Client: The target is the mercuric resistance operon regulatory protein from Cyanobacteriota.

Target sequence: MAVATRLRIGEVSKRTSIAVGALRYYESLGLLQSERGDNGYRYYPEEAVQQVQFIKKAQALGFSLEDIHEVLNVHRQGDVPCEFVQSLLQEKIEQLEAQIQKMTAFKVELEDYQDRWATRQPRPQPGDICPLISTVTL

Starting minibinder: NNDSEEERAIKQKIRDIIDEIEDILVKIMLKIKRKIKKAGGLNAFEKDDALDKLMLASFNVLQEISNSLD

Predicted starting complex, target first:
């Protein structure tokens, strides 16, 4: 009994929980390959499910589709991409640390205004909407 | 499922329109990504990543609409 070796896009979507439009987008970016059947529909090999699950997991870790494409290219060349993936993860961690530092600095700035306004009320000036905000420097 | 023949036809029209919208979105976005890469610049990767996130979120919304027809 022959086992179906080609999946329609809807079946790939159901097995992976990835939107049909997203699968079409992955294909347009070169992350997936499909064939057109005689009826004009897209068909995928069964291995596409595993490839989509990989993309899904990598995106959950915050990897960009461009990074994922490069990881898949390393794999297609016969190399093991684990070292490259580890370097991408380290870069992502460093980017997050930098973002946390920026958010913390902004929080400190807001706390400084809060403290200043609690201890010294600015004198209203003509045309002010709110004297507190008028004290803010850009 | 209690759909009439007319209701099934309307639902199929909506699915067809969603498919056309997705195709158009992919084509437009590929043109935009190509222009960003050609122009280059300091934030090309961030713009490319942000566009991918927007596209995927849009496809999730369209999928929810399509699923609601079932």

Consultant: The structures and effects on binding discussed here are computed predictions, plausible but not measured.

Client: If the binder has Val26 to Ser, what outcome do you anticipate?

Consultant: A predicted decline. Val26, on the binder's first helix, rests against the target's Tyr25, and with serine the binder has no reliable placement. A small polar side chain is probably a poor partner for that aromatic ring.

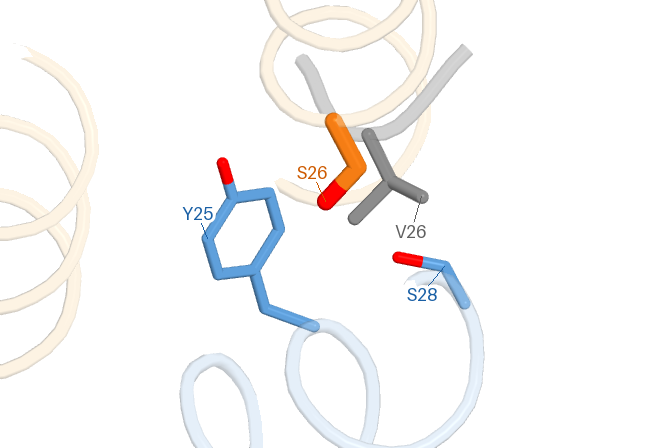
Val26 to Ser near target Tyr25 and Ser28, with the old side chain gray, the new one orange and target residues blue. Only one of the repeated predictions is pictured each time, with dashes for its possible hydrogen bonds; some don't hold up in repeat predictions, and the text doesn't count them.

Client: How would you describe the impact of Val26 to Ile?

Consultant: Positive, by prediction. Isoleucine keeps the contact with target Tyr25 and also reaches Arg24, so its extra carbon seems to fill space that valine leaves open. This variant becomes the working design.

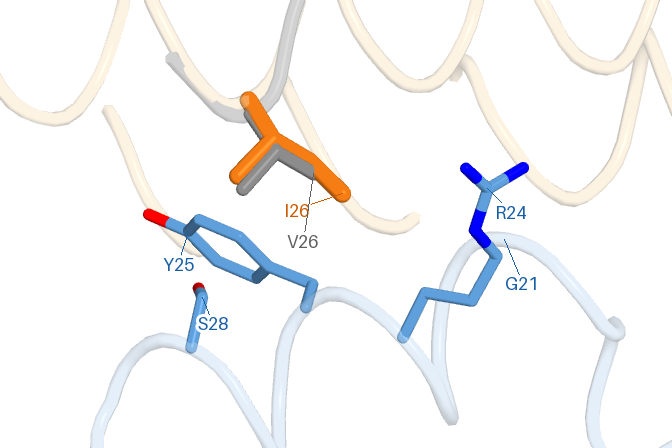
Val26 to Ile, with target Gly21, Arg24, Tyr25 and Ser28.

Client: Briefly, Phe45 to Lys and binding?

Consultant: It is predicted to impair it severely. Phe45, on the binder's second helix, only grazes target Ser64 and Glu66, yet the variant has no convincing bound arrangement. Such light contacts don't explain so large a loss.

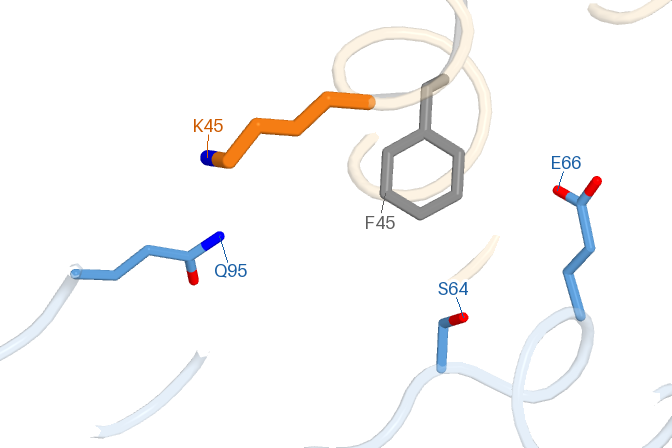
Phe45 to Lys, laid onto the working design's pose, with target Ser64, Glu66 and Gln95.

Client: Tighter or looser binding after Asp52 to Leu?

Consultant: Much looser, as modelled. The binder's Asp52 hydrogen-bonds to target Tyr25 and lies against Leu65. Leucine is similar in size but cannot make that bond, which may be why the docking becomes uncertain.

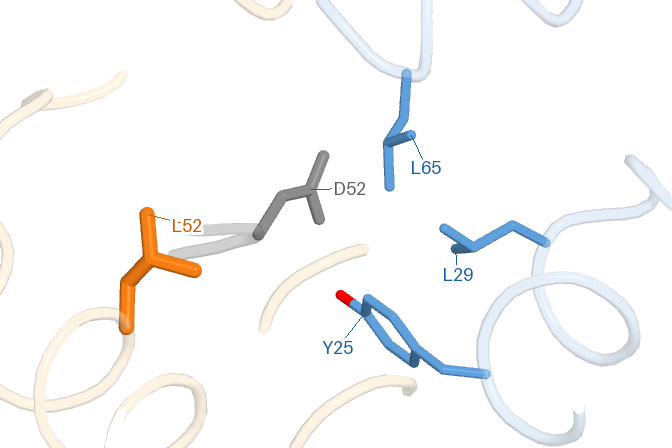
Asp52 to Leu, overlaid on the working design's pose, with target Tyr25, Leu29 and Leu65.

Client: Does Leu56 to Phe strengthen the binder's hold?

Consultant: No, predicted binding gets far weaker. Leu56, on the second helix, nestles against target Ala22 and Tyr26. With phenylalanine no dependable fit emerges, suggesting that the ring is too bulky for this spot.

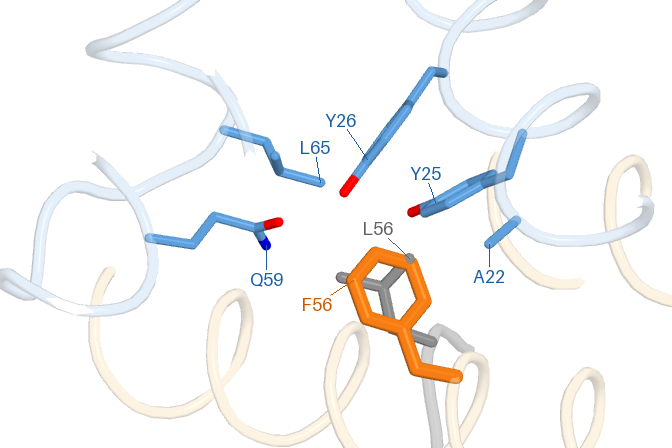
Leu56 to Phe, with target Ala22, Tyr25, Tyr26, Gln59 and Leu65.

Client: Does Lys33 to Ile make this a better or a worse binder?

Consultant: A much worse one, in the prediction. Lys33, on the first helix, just brushes target Tyr25 and Leu29. Isoleucine might seem suited to those neighbours, but it leaves the binder's position unresolved. Lysine's charge or flexibility may matter.

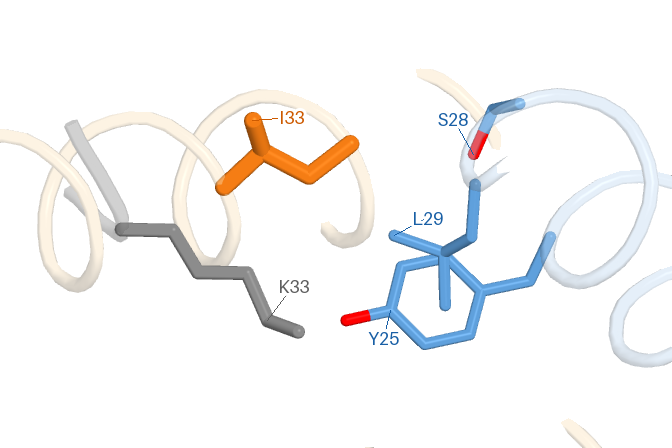
Lys33 to Ile, laid onto the working design's pose, with target Tyr25, Ser28 and Leu29.

Client: What do you anticipate from Asp52 to Phe?

Consultant: A steep predicted decline, with no trustworthy complex. Like leucine, phenylalanine offers target Leu65 a nonpolar partner but gives up the hydrogen bond to Tyr25. Both results point to the value of that bond.

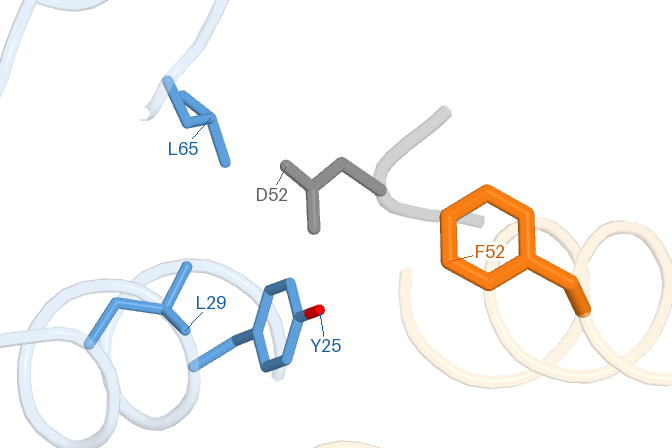
Asp52 to Phe, overlaid on the working design's pose, with target Tyr25, Leu29 and Leu65.

Client: What is the impact of Lys33 to Leu?

Consultant: Strongly negative, as computed. Lysine's faint contacts with target Tyr25 and Leu29 give way to an uncertain placement. Leucine branches farther from the backbone than isoleucine, so branching position is unlikely to be the whole problem.

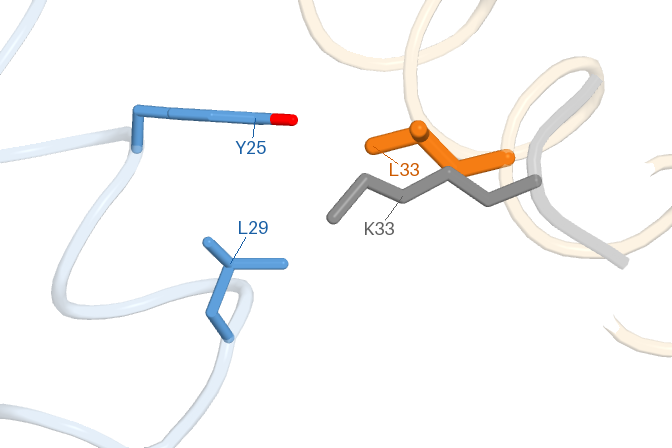
Lys33 to Leu, laid onto the working design's pose, with target Tyr25 and Leu29.

Client: In brief, what does Gln63 to Lys do to binding?

Consultant: It is expected to impair it badly. Gln63, on the second helix, touches target Ala19 and hydrogen-bonds to the backbone of Val20. The variant finds no clear seat, perhaps because a charged amine cannot reproduce the amide's bonding.

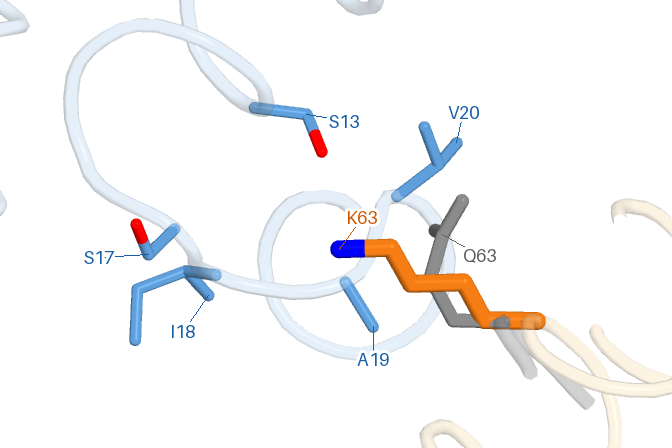
Gln63 to Lys, with target residues including Ser13, Ala19 and Val20.

Client: Tighter or looser after Leu30 to Tyr?

Consultant: Looser, by prediction. Leu30, on the first helix, only skims target Ser28 and Leu29. Tyrosine presses on Ser28 and hydrogen-bonds to its backbone, while binder Asp52 gains packing against target Tyr25. These gains don't explain the decline, and they show that added contacts need not improve a design.

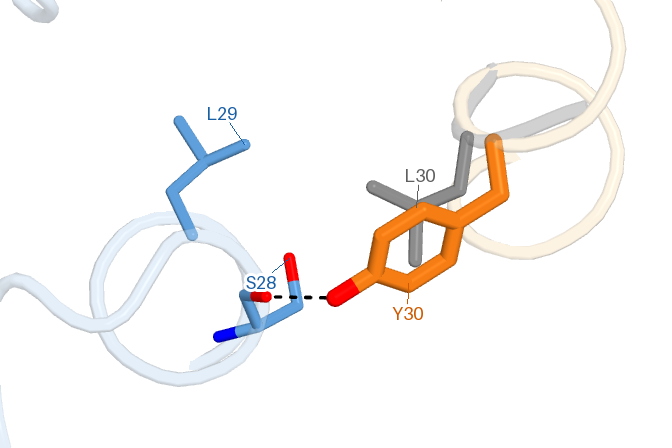
Leu30 to Tyr, with target Ser28 and Leu29.

Client: Does Ile28 to Lys strengthen the hold on the target?

Consultant: Yes, it strengthens predicted binding. Neither residue makes lasting contact with the target from this first-helix position, so the interface offers no explanation. Lysine may simply suit the binder's own surface better. The working design now carries Ile26 and Lys28.

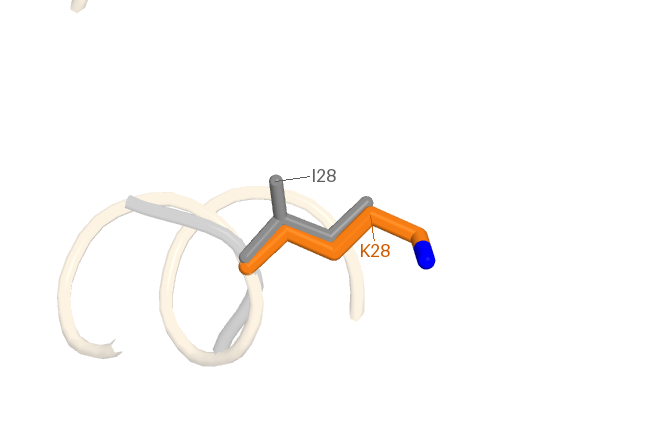
Ile28 to Lys, with no target residue close enough to draw.

Client: Is the binder better or worse with Glu22 to Trp?

Consultant: Far worse, as modelled. Glu22, on the first helix, sits against target Gly21 and forms a salt bridge with Arg24. Tryptophan touches both and adds Val20, and binder Asp49 meets target Ser64, but the salt bridge is gone. The charge pairing apparently outweighs the extra packing.

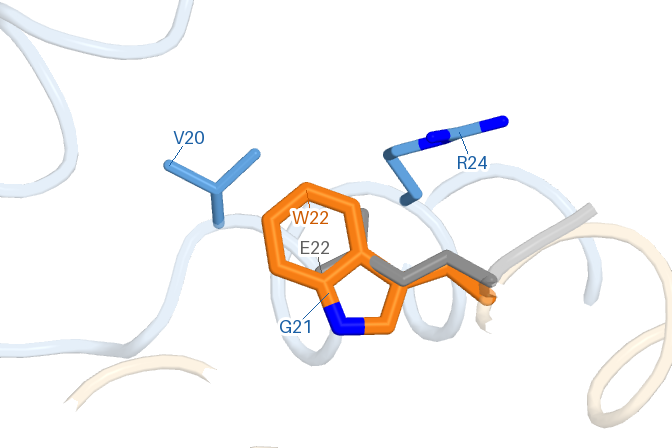
Glu22 to Trp, with target Val20, Gly21 and Arg24.

Client: What outcome would you expect from Met29 to Ala?

Consultant: A predicted improvement. Alanine keeps methionine's contact with target Tyr25, and binder Lys33 now settles against target Leu29. The smaller, helix-friendly side chain may let the first helix sit more snugly. This mutation joins the working design.

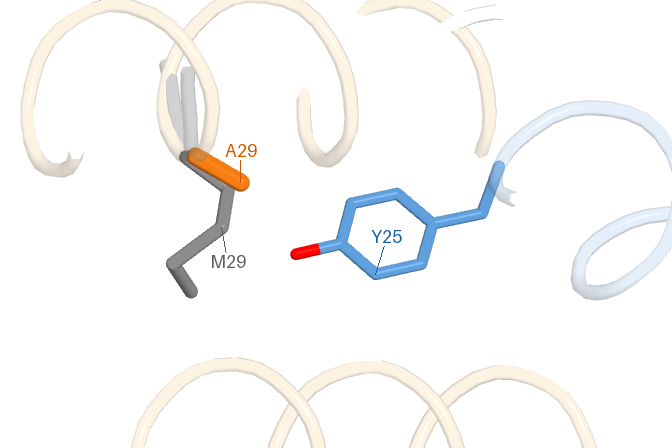
Met29 to Ala, with target Tyr25.

Client: How would you describe the impact of Phe45 to Lys on this working design?

Consultant: Strongly negative again, in the prediction. Here Phe45 leans on target Ser64, whereas lysine keeps no stable contact and the binder shifts on the target. The ring may help hold the second helix in position.

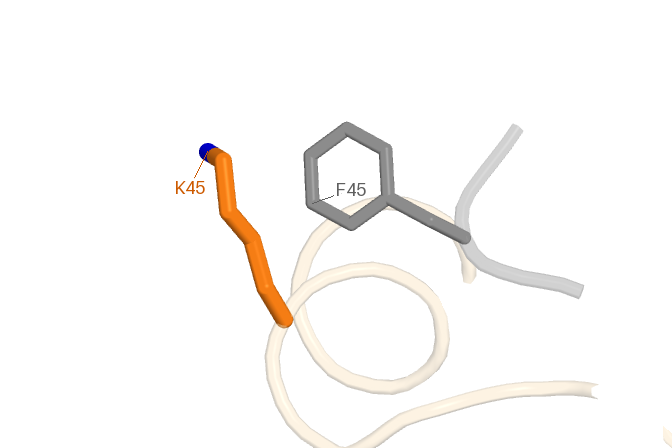
Phe45 to Lys, with the old binder laid onto the new pose and no target residue close enough to draw.

Client: Briefly, Glu5 to Pro and binding?

Consultant: Essentially no predicted effect. Neither residue engages the target, and proline is probably tolerated because it lies so near the start of the first helix. The working design keeps Glu5.

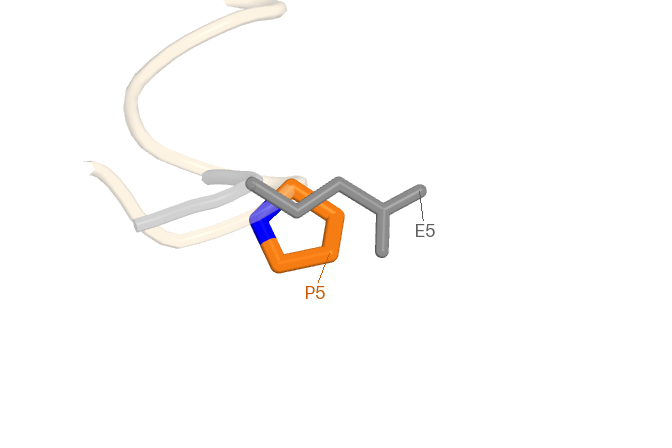
Glu5 to Pro, with no target residue near enough to show.

Client: Tighter or looser with Lys33 to Tyr?

Consultant: Much looser, as computed. Lysine lies against target Leu29, while the tyrosine variant cannot be placed with confidence. An aromatic residue thus joins isoleucine and leucine in faring badly, consistent with a need for lysine's charge or flexible reach.

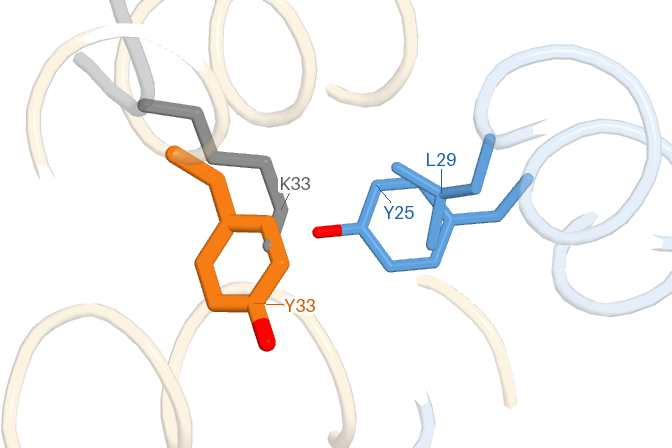
Lys33 to Tyr, overlaid on the working design's pose, with target Tyr25 and Leu29.

Client: Does Ile24 to Glu strengthen the binder's grip?

Consultant: No, predicted binding stays roughly where it is. This first-helix position has no persistent target contact with either side chain. Binder Asp49 picks up a contact with target Ser64, without evident benefit, and the working design keeps Ile24.

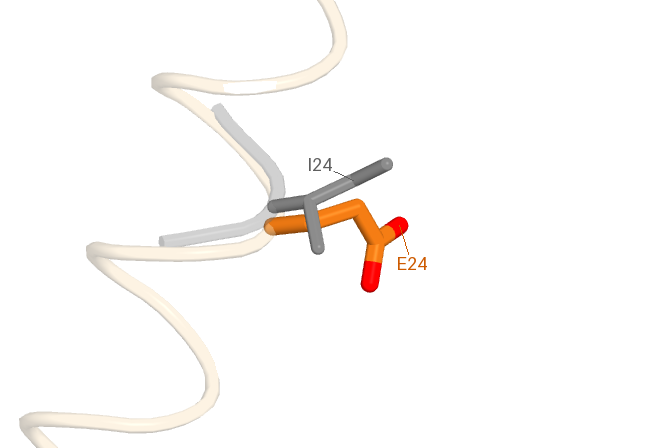
Ile24 to Glu, with no target residue close enough to draw.

Client: Would Gln63 to Met make a better or a worse binder?

Consultant: A far worse one, by prediction, with no settled binding position. Methionine might cover target Ala19 as glutamine does, but it cannot replace the hydrogen bond to Val20's backbone. Together with the lysine result, this suggests that the amide matters.

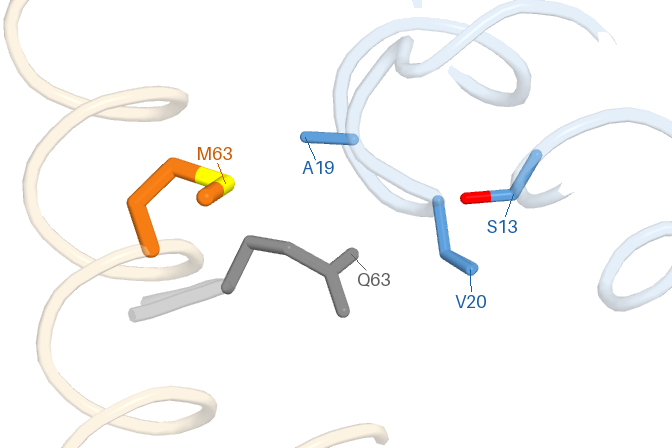
Gln63 to Met, laid onto the working design's pose, with target Ser13, Ala19 and Val20.

Client: Which design is best overall?

Consultant: The one combining Val26 to Ile, Ile28 to Lys and Met29 to Ala. It is predicted to bind far better than the starting design, and its interface is modelled with confidence.

Its sequence: NNDSEEERAIKQKIRDIIDEIEDILIKKALKIKRKIKKAGGLNAFEKDDALDKLMLASFNVLQEISNSLD

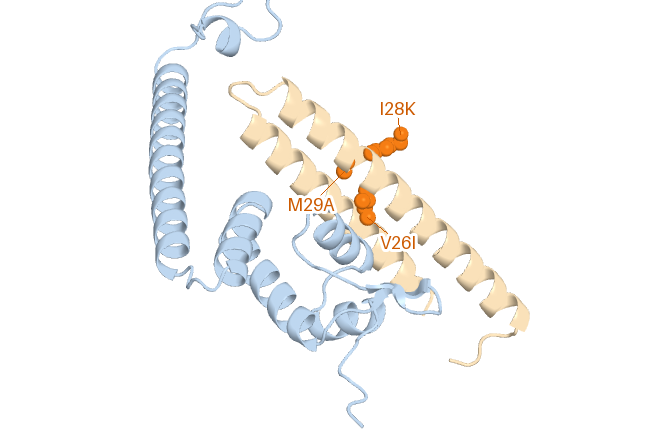
The whole final complex, with the target pale blue, the binder pale orange and side chains that differ from the start as orange spheres.

Client: What does this target want from a binder?

Consultant: The predictions favor two helices gathered around target Tyr25. The binder's Ile26, Ala29, Met55 and Phe59 give it nonpolar packing, and Asp52 supplies a hydrogen bond. Size seems to matter at each binder position: isoleucine is preferred to valine or serine at 26, alanine to methionine at 29, and leucine to phenylalanine at 56, against target Ala22 and Tyr26.

Around that core they favor polar partners. Target Arg24 forms salt bridges with the binder's acidic Glu22 and Asp23, plus a hydrogen bond with the backbone of Asp19, and binder Gln63 bonds to the backbone of target Val20. The roles of binder Asp19, Asp23, Met55 and Phe59 rest on modelled contacts alone, since no variant changes them.

At the edges they favor binder Leu30 by target Ser28, binder Lys33 by target Leu29 and binder Phe45 by target Ser64, with lysine at binder position 28, away from the interface. They argue against trading the binder's Glu22, Asp52 or Gln63 for hydrophobic bulk, putting lysine at 45 or 63, or placing tyrosine at 30. They also disfavor isoleucine, leucine and tyrosine at 33, however lightly the lysine there seems to touch the target.